# Editing a nanobody against a RelE/StbE family toxin

The target was a type II toxin-antitoxin mRNA interferase toxin of the RelE/StbE family, from Eggerthellaceae: MEPLPSFVRDVKRLLKRHADIAKLNTVVNLIAENTTASTKTLEQRHNMHVLKGPWKGHRECHVCNAGDWLLIWVVDHGVAYLERTGSHDELFR

The starting binder was a nanobody, numbered here sequentially rather than by an antibody scheme: QVQLQESGGGLVQAGGSLRLSCAVSGIPFSIYVMYWYRQAPGKQRELVAIILKGNITVYADSAKGRFTISRDNTKNTVYLQMDNLKPEDTAVYYCNARDEDNSYWGQGTQVTVSS

Computed backbone of the complex, before any changes:
Amino acid sequence: MEPLPSFVRDVKRLLKRHADIAKLNTVVNLIAENTTASTKTLEQRHNMHVLKGPWKGHRECHVCNAGDWLLIWVVDHGVAYLERTGSHDELFR
Amino acid sequence: QVQLQESGGGLVQAGGSLRLSCAVSGIPFSIYVMYWYRQAPGKQRELVAIILKGNITVYADSAKGRFTISRDNTKNTVYLQMDNLKPEDTAVYYCNARDEDNSYWGQGTQVTVSS
Repeated sequence: MEPLPSFVRDVKRLLKRHADIAKLNTVVNLIAENTTASTKTLEQRHNMHVLKGPWKGHRECHVCNAGDWLLIWVVDHGVAYLERTGSHDELFR
Repeated sequence: QVQLQESGGGLVQAGGSLRLSCAVSGIPFSIYVMYWYRQAPGKQRELVAIILKGNITVYADSAKGRFTISRDNTKNTVYLQMDNLKPEDTAVYYCNARDEDNSYWGQGTQVTVSS
């Protein structure tokens, strides 16, 4: 699992806004585990799905049930690349 | 009981290096976010570095390029390698472990950088 520079910049922004990074880390742990059970948790509790259009093949989930906080990643040759995290406006504008 | 024990502090000349360690017990270490903070006399405690799962690291601007946070999940230990130290880095350094519900602090280790 590899964080892209864009993901690191997004996390730094979230830290400055006092976001609860422990919630983000819960999702990162599920992605890193990469088991049938962790994937099911991502789908059921974090609304994970595969994106379409310009982000085709990338995955998205919600970090928490409340609020507007997404995490976007892609799996390539067995490696999860963490791409972006933040609000819909920050990621899709 | 949860324990965080910092070590590796001390007196060092400007330009020198130190490696801080924080040994953690009583929590499932590998799933916690680990932080290093510091507090200089008369100043507020400030974040230095953070490490998430998968060795995702973020640094304060004052630490960028000079400090490296790392973790060893087999030893339940987080490290702060500090290079090219400056008098401005003089502070008590604290480790902090957080999950969604809990936050645990160490007692701190003094770092003093002489000119």

The site was mostly helical. The binder's CDR2 residues Ile50, Leu52, Ile56 and Val58 covered a hydrophobic patch that included the target's Phe7, Val11, Leu15 and Ile21. Beside it, the target's Asn25 made backbone hydrogen bonds with binder residues Ile31 and Lys53. The binder's Asp61 formed a salt bridge with the target's Lys12, and its Glu100 hydrogen-bonded to the target's Thr26.

Every complex here was modelled, and every outcome was predicted from those models rather than measured.

## Asp99 to Met

The first candidate changed Asp99 to Met in CDR3 and was a poorer predicted binder. Either side chain only grazed the target's Ala22. The cost may have arisen next door, where the binder's Glu100 settled against the target's Thr26 but gave up packing with Ala22 and Lys23.

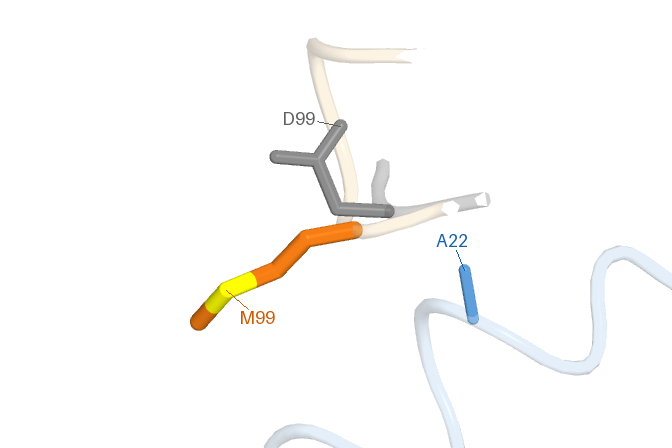
Asp99 to Met near the target's Ala22, with the old side chain gray, the new one orange and the target blue. Throughout, dashed lines are the polar contacts of just the one model drawn; the discussion ignores those that don't recur across predictions.

## Leu52 to Val

Shortening Leu52 to Val in CDR2 had a negative predicted effect. Leucine had spanned the target's Ile21 and Asn25, whereas valine reached only Asn25. Despite some new contacts elsewhere, the binder's Ile50 also lost the target's Ile21, and its Asp61 lost the salt bridge. Thinner cover of the hydrophobic patch was a plausible cause.

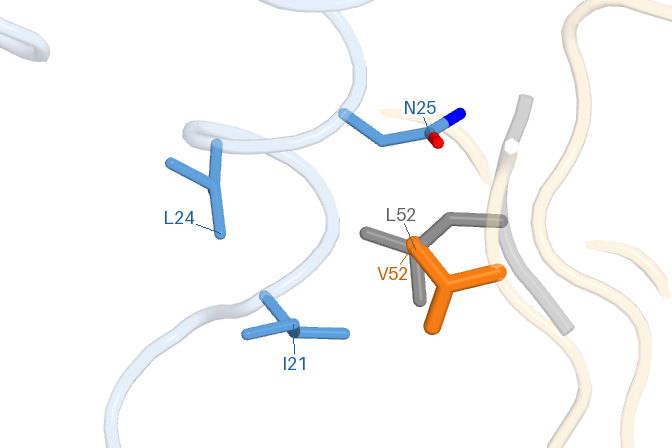
Leu52 to Val beside the target's Ile21, Leu24 and Asn25.

## Ile31 to Thr

Changing Ile31 to Thr in CDR1 left predicted binding about the same. Packing against the target's Asn29 disappeared, but the backbone hydrogen bond to its Asn25 survived, suggesting that isoleucine's side chain was dispensable. The edit was not kept.

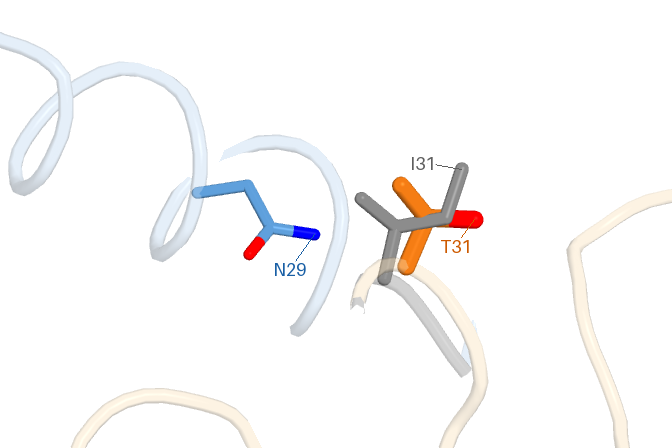
Ile31 to Thr beside the target's Asn29.

## Arg98 to Lys and Asp99 to Asn

Together, Arg98 to Lys and Asp99 to Asn made little predicted difference. Both CDR3 positions merely brushed the target's Ala22 before and after, and the starting sequence remained the best design so far.

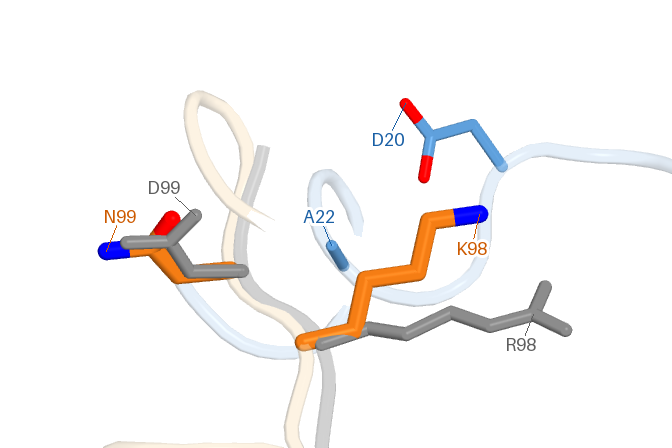
Arg98 to Lys and Asp99 to Asn near the target's Asp20 and Ala22.

## Ile31 to Ser, Gly54 to Leu and Asp99 to His

A candidate combining Ile31 to Ser, Gly54 to Leu and Asp99 to His was a far poorer predicted binder. It could not be placed reliably on the target, so there were no new contacts to read. The binder's Gly54 had scarcely met the target's Met1, but glycine permits turns that leucine strains. A distorted CDR2 was one possibility, though no edit was isolated.

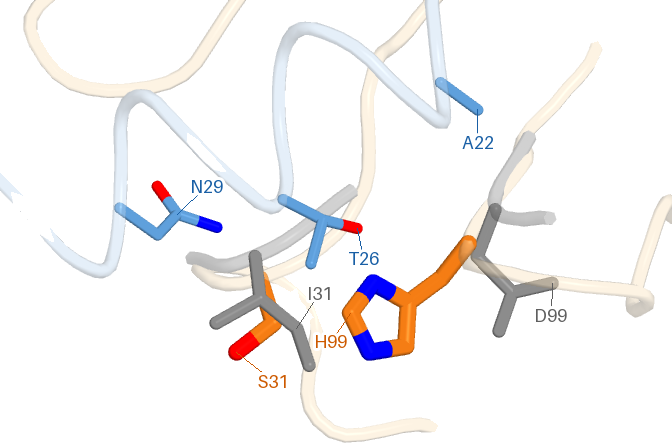
Ile31 to Ser and Asp99 to His with the target's Ala22, Thr26 and Asn29.

## Ile31 to Thr and Tyr32 to Trp

Pairing Ile31 to Thr with Tyr32 to Trp gave a better predicted binder. Thr31 kept the backbone hydrogen bond to the target's Asn25, added one to its Asn29 and rested against that residue. Trp32, like the tyrosine, only skimmed Asn25. Since Thr31 alone had been neutral, tryptophan probably helped, perhaps by adjusting how CDR1 sat. Both edits were carried forward.

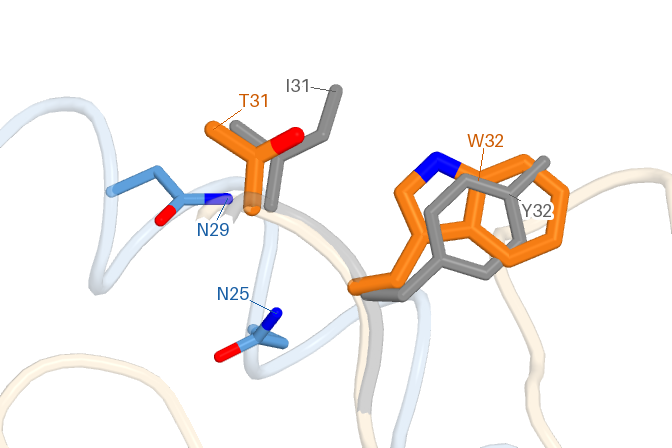
Ile31 to Thr and Tyr32 to Trp beside the target's Asn25 and Asn29.

## Tyr35 to Phe and Tyr59 to Arg

With Tyr35 to Phe and Tyr59 to Arg, the prediction stayed about level with the best design so far. The binder's Phe35 and Val33 gained packing against the target's Ile21 while its Leu52 lost it, possibly an even trade. Arg59 remained at the fringe of the target's Lys12. Neither edit was retained.

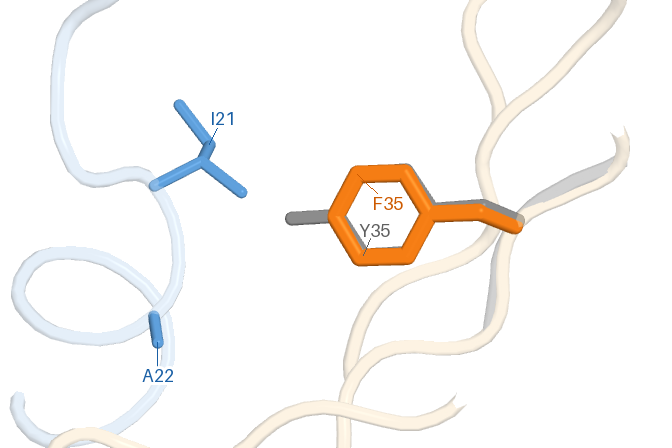
Tyr35 to Phe near the target's Ile21 and Ala22.

## Leu52 to Tyr, Tyr59 to Phe and Glu100 to Asp

The predicted effect of Leu52 to Tyr, Tyr59 to Phe and Glu100 to Asp was negative. The nanobody shifted: Tyr52 left the target's Ile21 for Pro3, Phe7 and Val28, and Phe59 had no stable contact. Asp100 formed a salt bridge with the target's Arg45, where glutamate had paired with its Lys23. Meanwhile, the binder's Thr31 lost its backbone hydrogen bonds, a loss the new contacts apparently did not repay.

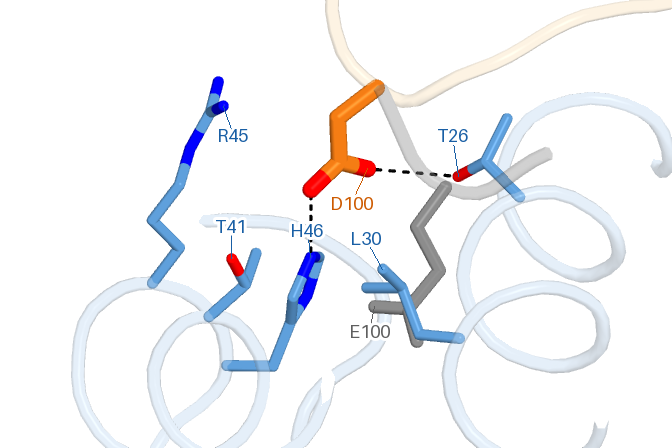
Glu100 to Asp near the target's Thr26, Arg45 and His46, with the old binder laid onto the new pose.

## Trp32 to Gln, Val33 to His and Lys53 to Tyr

Next came Trp32 to Gln, Val33 to His and Lys53 to Tyr, with a strongly negative predicted effect. No dependable complex emerged. Val33 had lain against the target's Asn25, and Lys53 along its Val28, Asn29 and Ala32. Rings may have crowded that helix, but losing tryptophan could also have mattered.

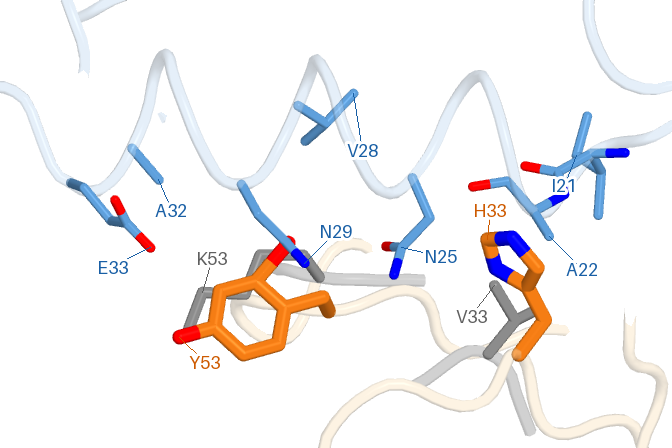
Lys53 to Tyr and Val33 to His with the target's Ile21, Asn25, Val28, Asn29 and Ala32.

## Thr31 to Leu and Val33 to Leu

Changing Thr31 to Leu and Val33 to Leu produced a poorer predicted binder. Leu31 held the backbone hydrogen bonds but no longer nestled against the target's Asn29. Leu33 met the target's Ile21 and Ala22 instead of Asn25. The longer side chains seemed to fit this polar stretch less well, though their effects could not be separated.

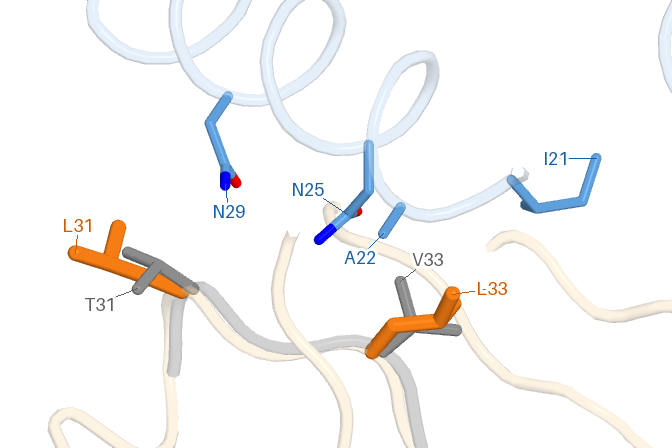
Val33 to Leu and Thr31 to Leu beside the target's Ile21, Ala22, Asn25 and Asn29.

## Thr57 to Val

Thr57 to Val was predicted to be roughly neutral and was set aside. These similarly shaped side chains hardly reached the target's Val8, and new packing between the binder's Ile56 and the target's Val28 brought no evident benefit.

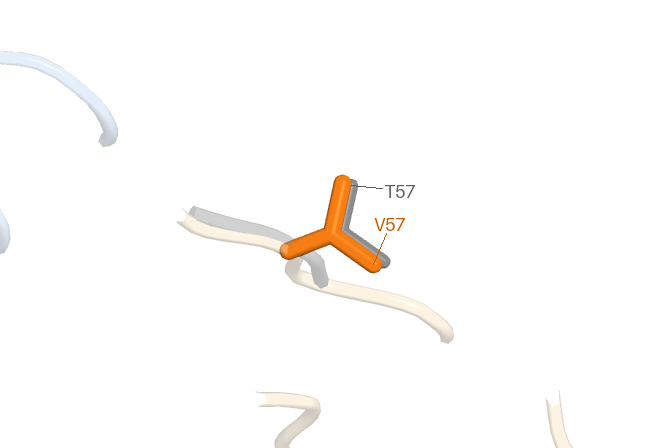
Thr57 to Val, with no target residue close enough to be drawn.

## Gly54 to Ser and Val58 to Arg

The candidate with Gly54 to Ser and Val58 to Arg was a much poorer predicted binder. Its placement was uncertain. Val58 had sat against the target's Val11, Lys12 and Leu15, where arginine would bring bulk and positive charge beside a lysine. Replacing the loop's glycine was another possible cause.

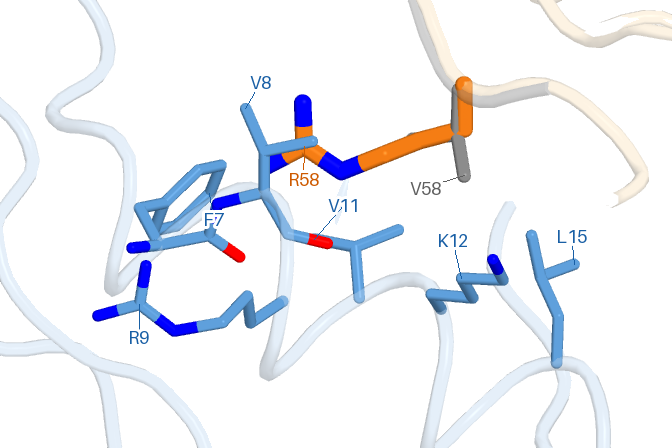
Val58 to Arg, laid onto the earlier design's pose, near the target's Val11, Lys12 and Leu15.

## Leu52 to Trp and Val58 to Leu

Enlarging Leu52 to Trp and Val58 to Leu had a large negative predicted effect. The model found no convincing arrangement. Both original residues had touched the target's hydrophobic patch, and both replacements were hydrophobic too, so size or shape was the likelier problem.

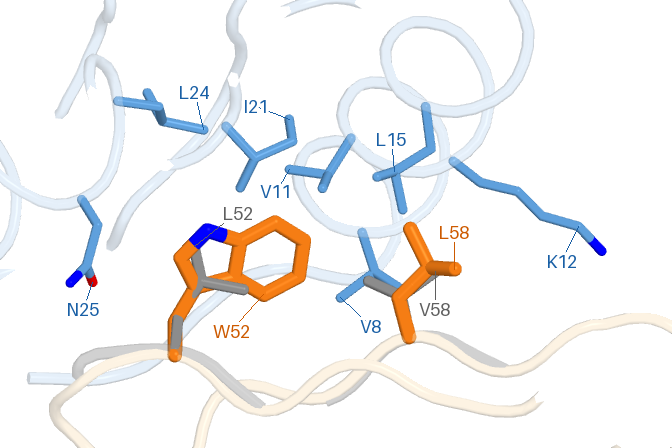
Val58 to Leu and Leu52 to Trp, laid onto the earlier design's pose, near the target's Val11, Leu15, Ile21 and Asn25.

## Thr31 to Ile and Val58 to Ile

Thr31 to Ile with Val58 to Ile made a poorer predicted binder. Both positions kept their contacts, which therefore explained little. Indirect changes may have counted: the binder's Ile50 lost the target's Ile21, and its Lys64 came near the target's like-charged Lys12.

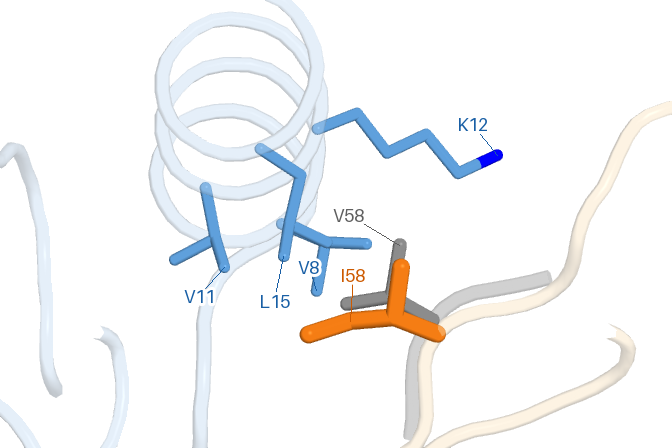
Val58 to Ile beside the target's Val8, Val11, Lys12 and Leu15.

## Leu52 to Arg and Lys53 to Gly

For Leu52 to Arg with Lys53 to Gly, the predicted effect was sharply negative. No trustworthy pose remained. Arginine presumably put charge where leucine had met the target's Ile21, while glycine removed the side chain that had stretched along the target's Val28, Asn29 and Ala32.

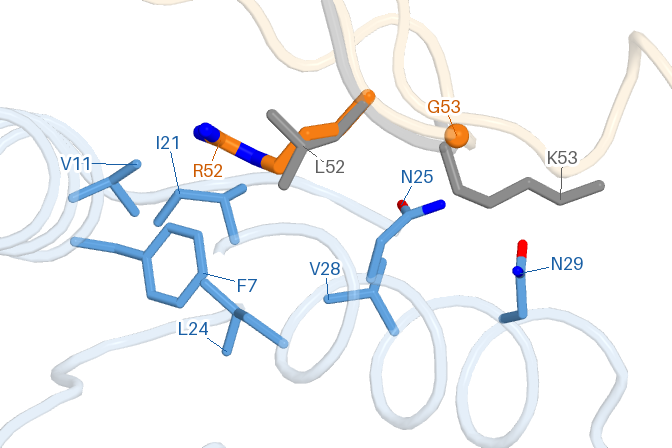
Leu52 to Arg and Lys53 to Gly, laid onto the earlier design's pose, near the target's Ile21, Asn25, Val28 and Asn29.

## Thr57 to Ala and Asp99 to Ser

Predicted binding hardly moved with Thr57 to Ala and Asp99 to Ser, and neither was kept. The positions stayed marginal to the target's Val8 and Ala22, respectively. The binder's Leu52 lost packing with the target's Asn25 at no apparent cost.

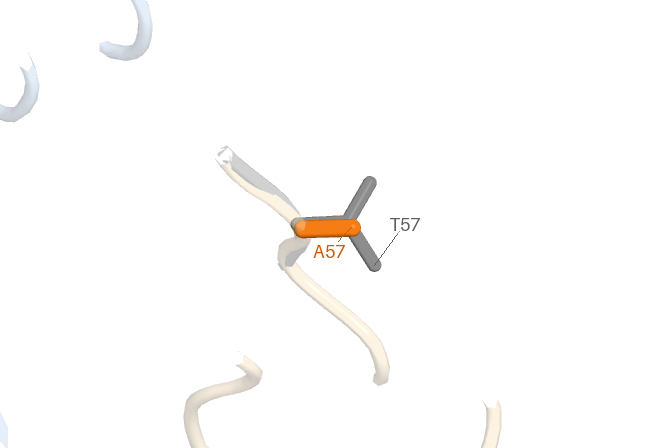
Thr57 to Ala, with no target residue near enough to appear.

## Lys53 to Arg, Thr57 to Lys and Val58 to Ser

Combining Lys53 to Arg, Thr57 to Lys and Val58 to Ser had a positive predicted effect. Arg53 preserved the backbone hydrogen bond to the target's Asn25 and added a hydrogen bond to its Asn29, a natural partner for arginine, though packing with Ala32 lapsed. Lys57 stayed peripheral. Ser58 surrendered valine's packing, but the binder's Ile56 gained the target's Val11 and Val28. Either the new bond or this repacking could have helped, and all three edits were carried forward.

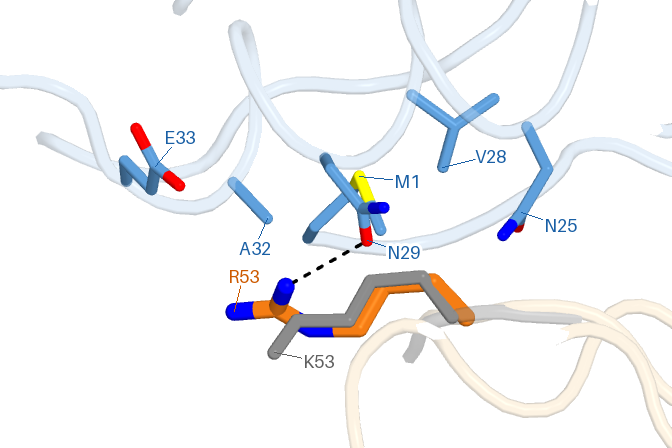
Lys53 to Arg beside the target's Asn25, Val28, Asn29 and Ala32.

## Tyr35 to Gly

Changing Tyr35 to Gly in CDR1 yielded a better predicted binder, and the edit was kept. Tyrosine had only grazed the target's Ile21, and glycine made no lasting contact. Elsewhere, the binder's Ile56 reached the target's Leu82 and its Asp61 gained a salt bridge to the target's Lys16, although its Ile50 lost the target's Ile21. Removing the ring may have let the nanobody settle differently.

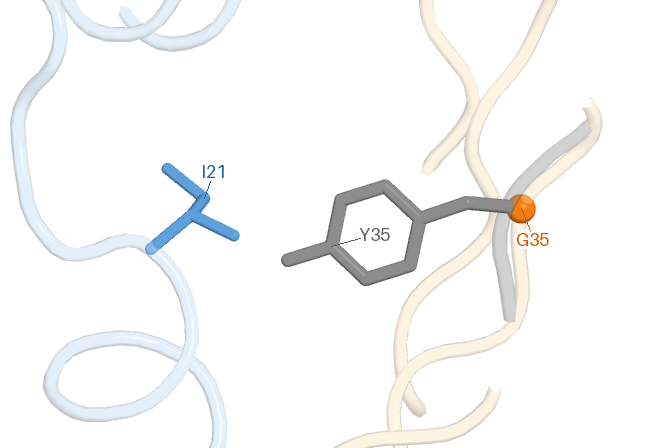
Tyr35 to Gly near the target's Ile21.

## The final design and what the target wanted

The best design overall carried Ile31 to Thr, Tyr32 to Trp, Tyr35 to Gly, Lys53 to Arg, Thr57 to Lys and Val58 to Ser. It was a far better predicted binder than the start, with a confidently modelled interface.

Its sequence was: QVQLQESGGGLVQAGGSLRLSCAVSGIPFSTWVMGWYRQAPGKQRELVAIILRGNIKSYADSAKGRFTISRDNTKNTVYLQMDNLKPEDTAVYYCNARDEDNSYWGQGTQVTVSS

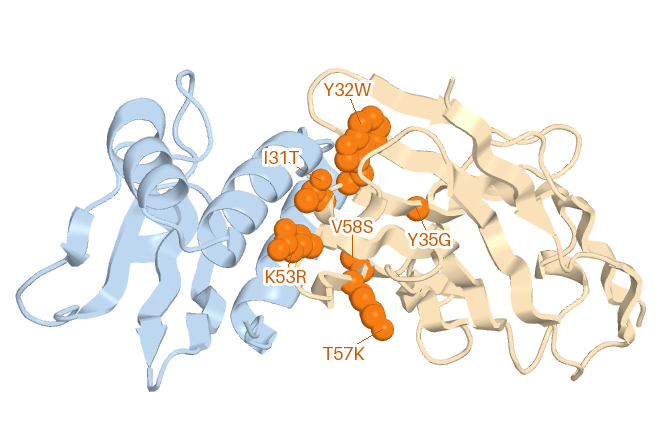
The final complex, with the target pale blue, the binder pale orange and side chains that differ from the start as orange spheres.

The predictions favored a binder that held the target's Asn25 and Asn29 through hydrogen bonds from Thr31 and a long, polar Arg53, with Trp32 and a compact Val33 alongside. They favored aliphatic side chains at binder positions 50, 52 and 56 over the hydrophobic patch, with leucine the best of those tried at 52. Acidic binder residues completed the interface, Asp61 facing the target's Lys12 and Lys16, and Glu100 its Lys23 and Thr26.

Small residues suited binder positions 35 and 58, while 57 tolerated variety. The predictions disfavored valine at 52 and methionine at 99. They also went against candidates that enlarged 33, 52 or 58, replaced Gly54, or put tyrosine or glycine at 53, although those warnings all came from combined edits.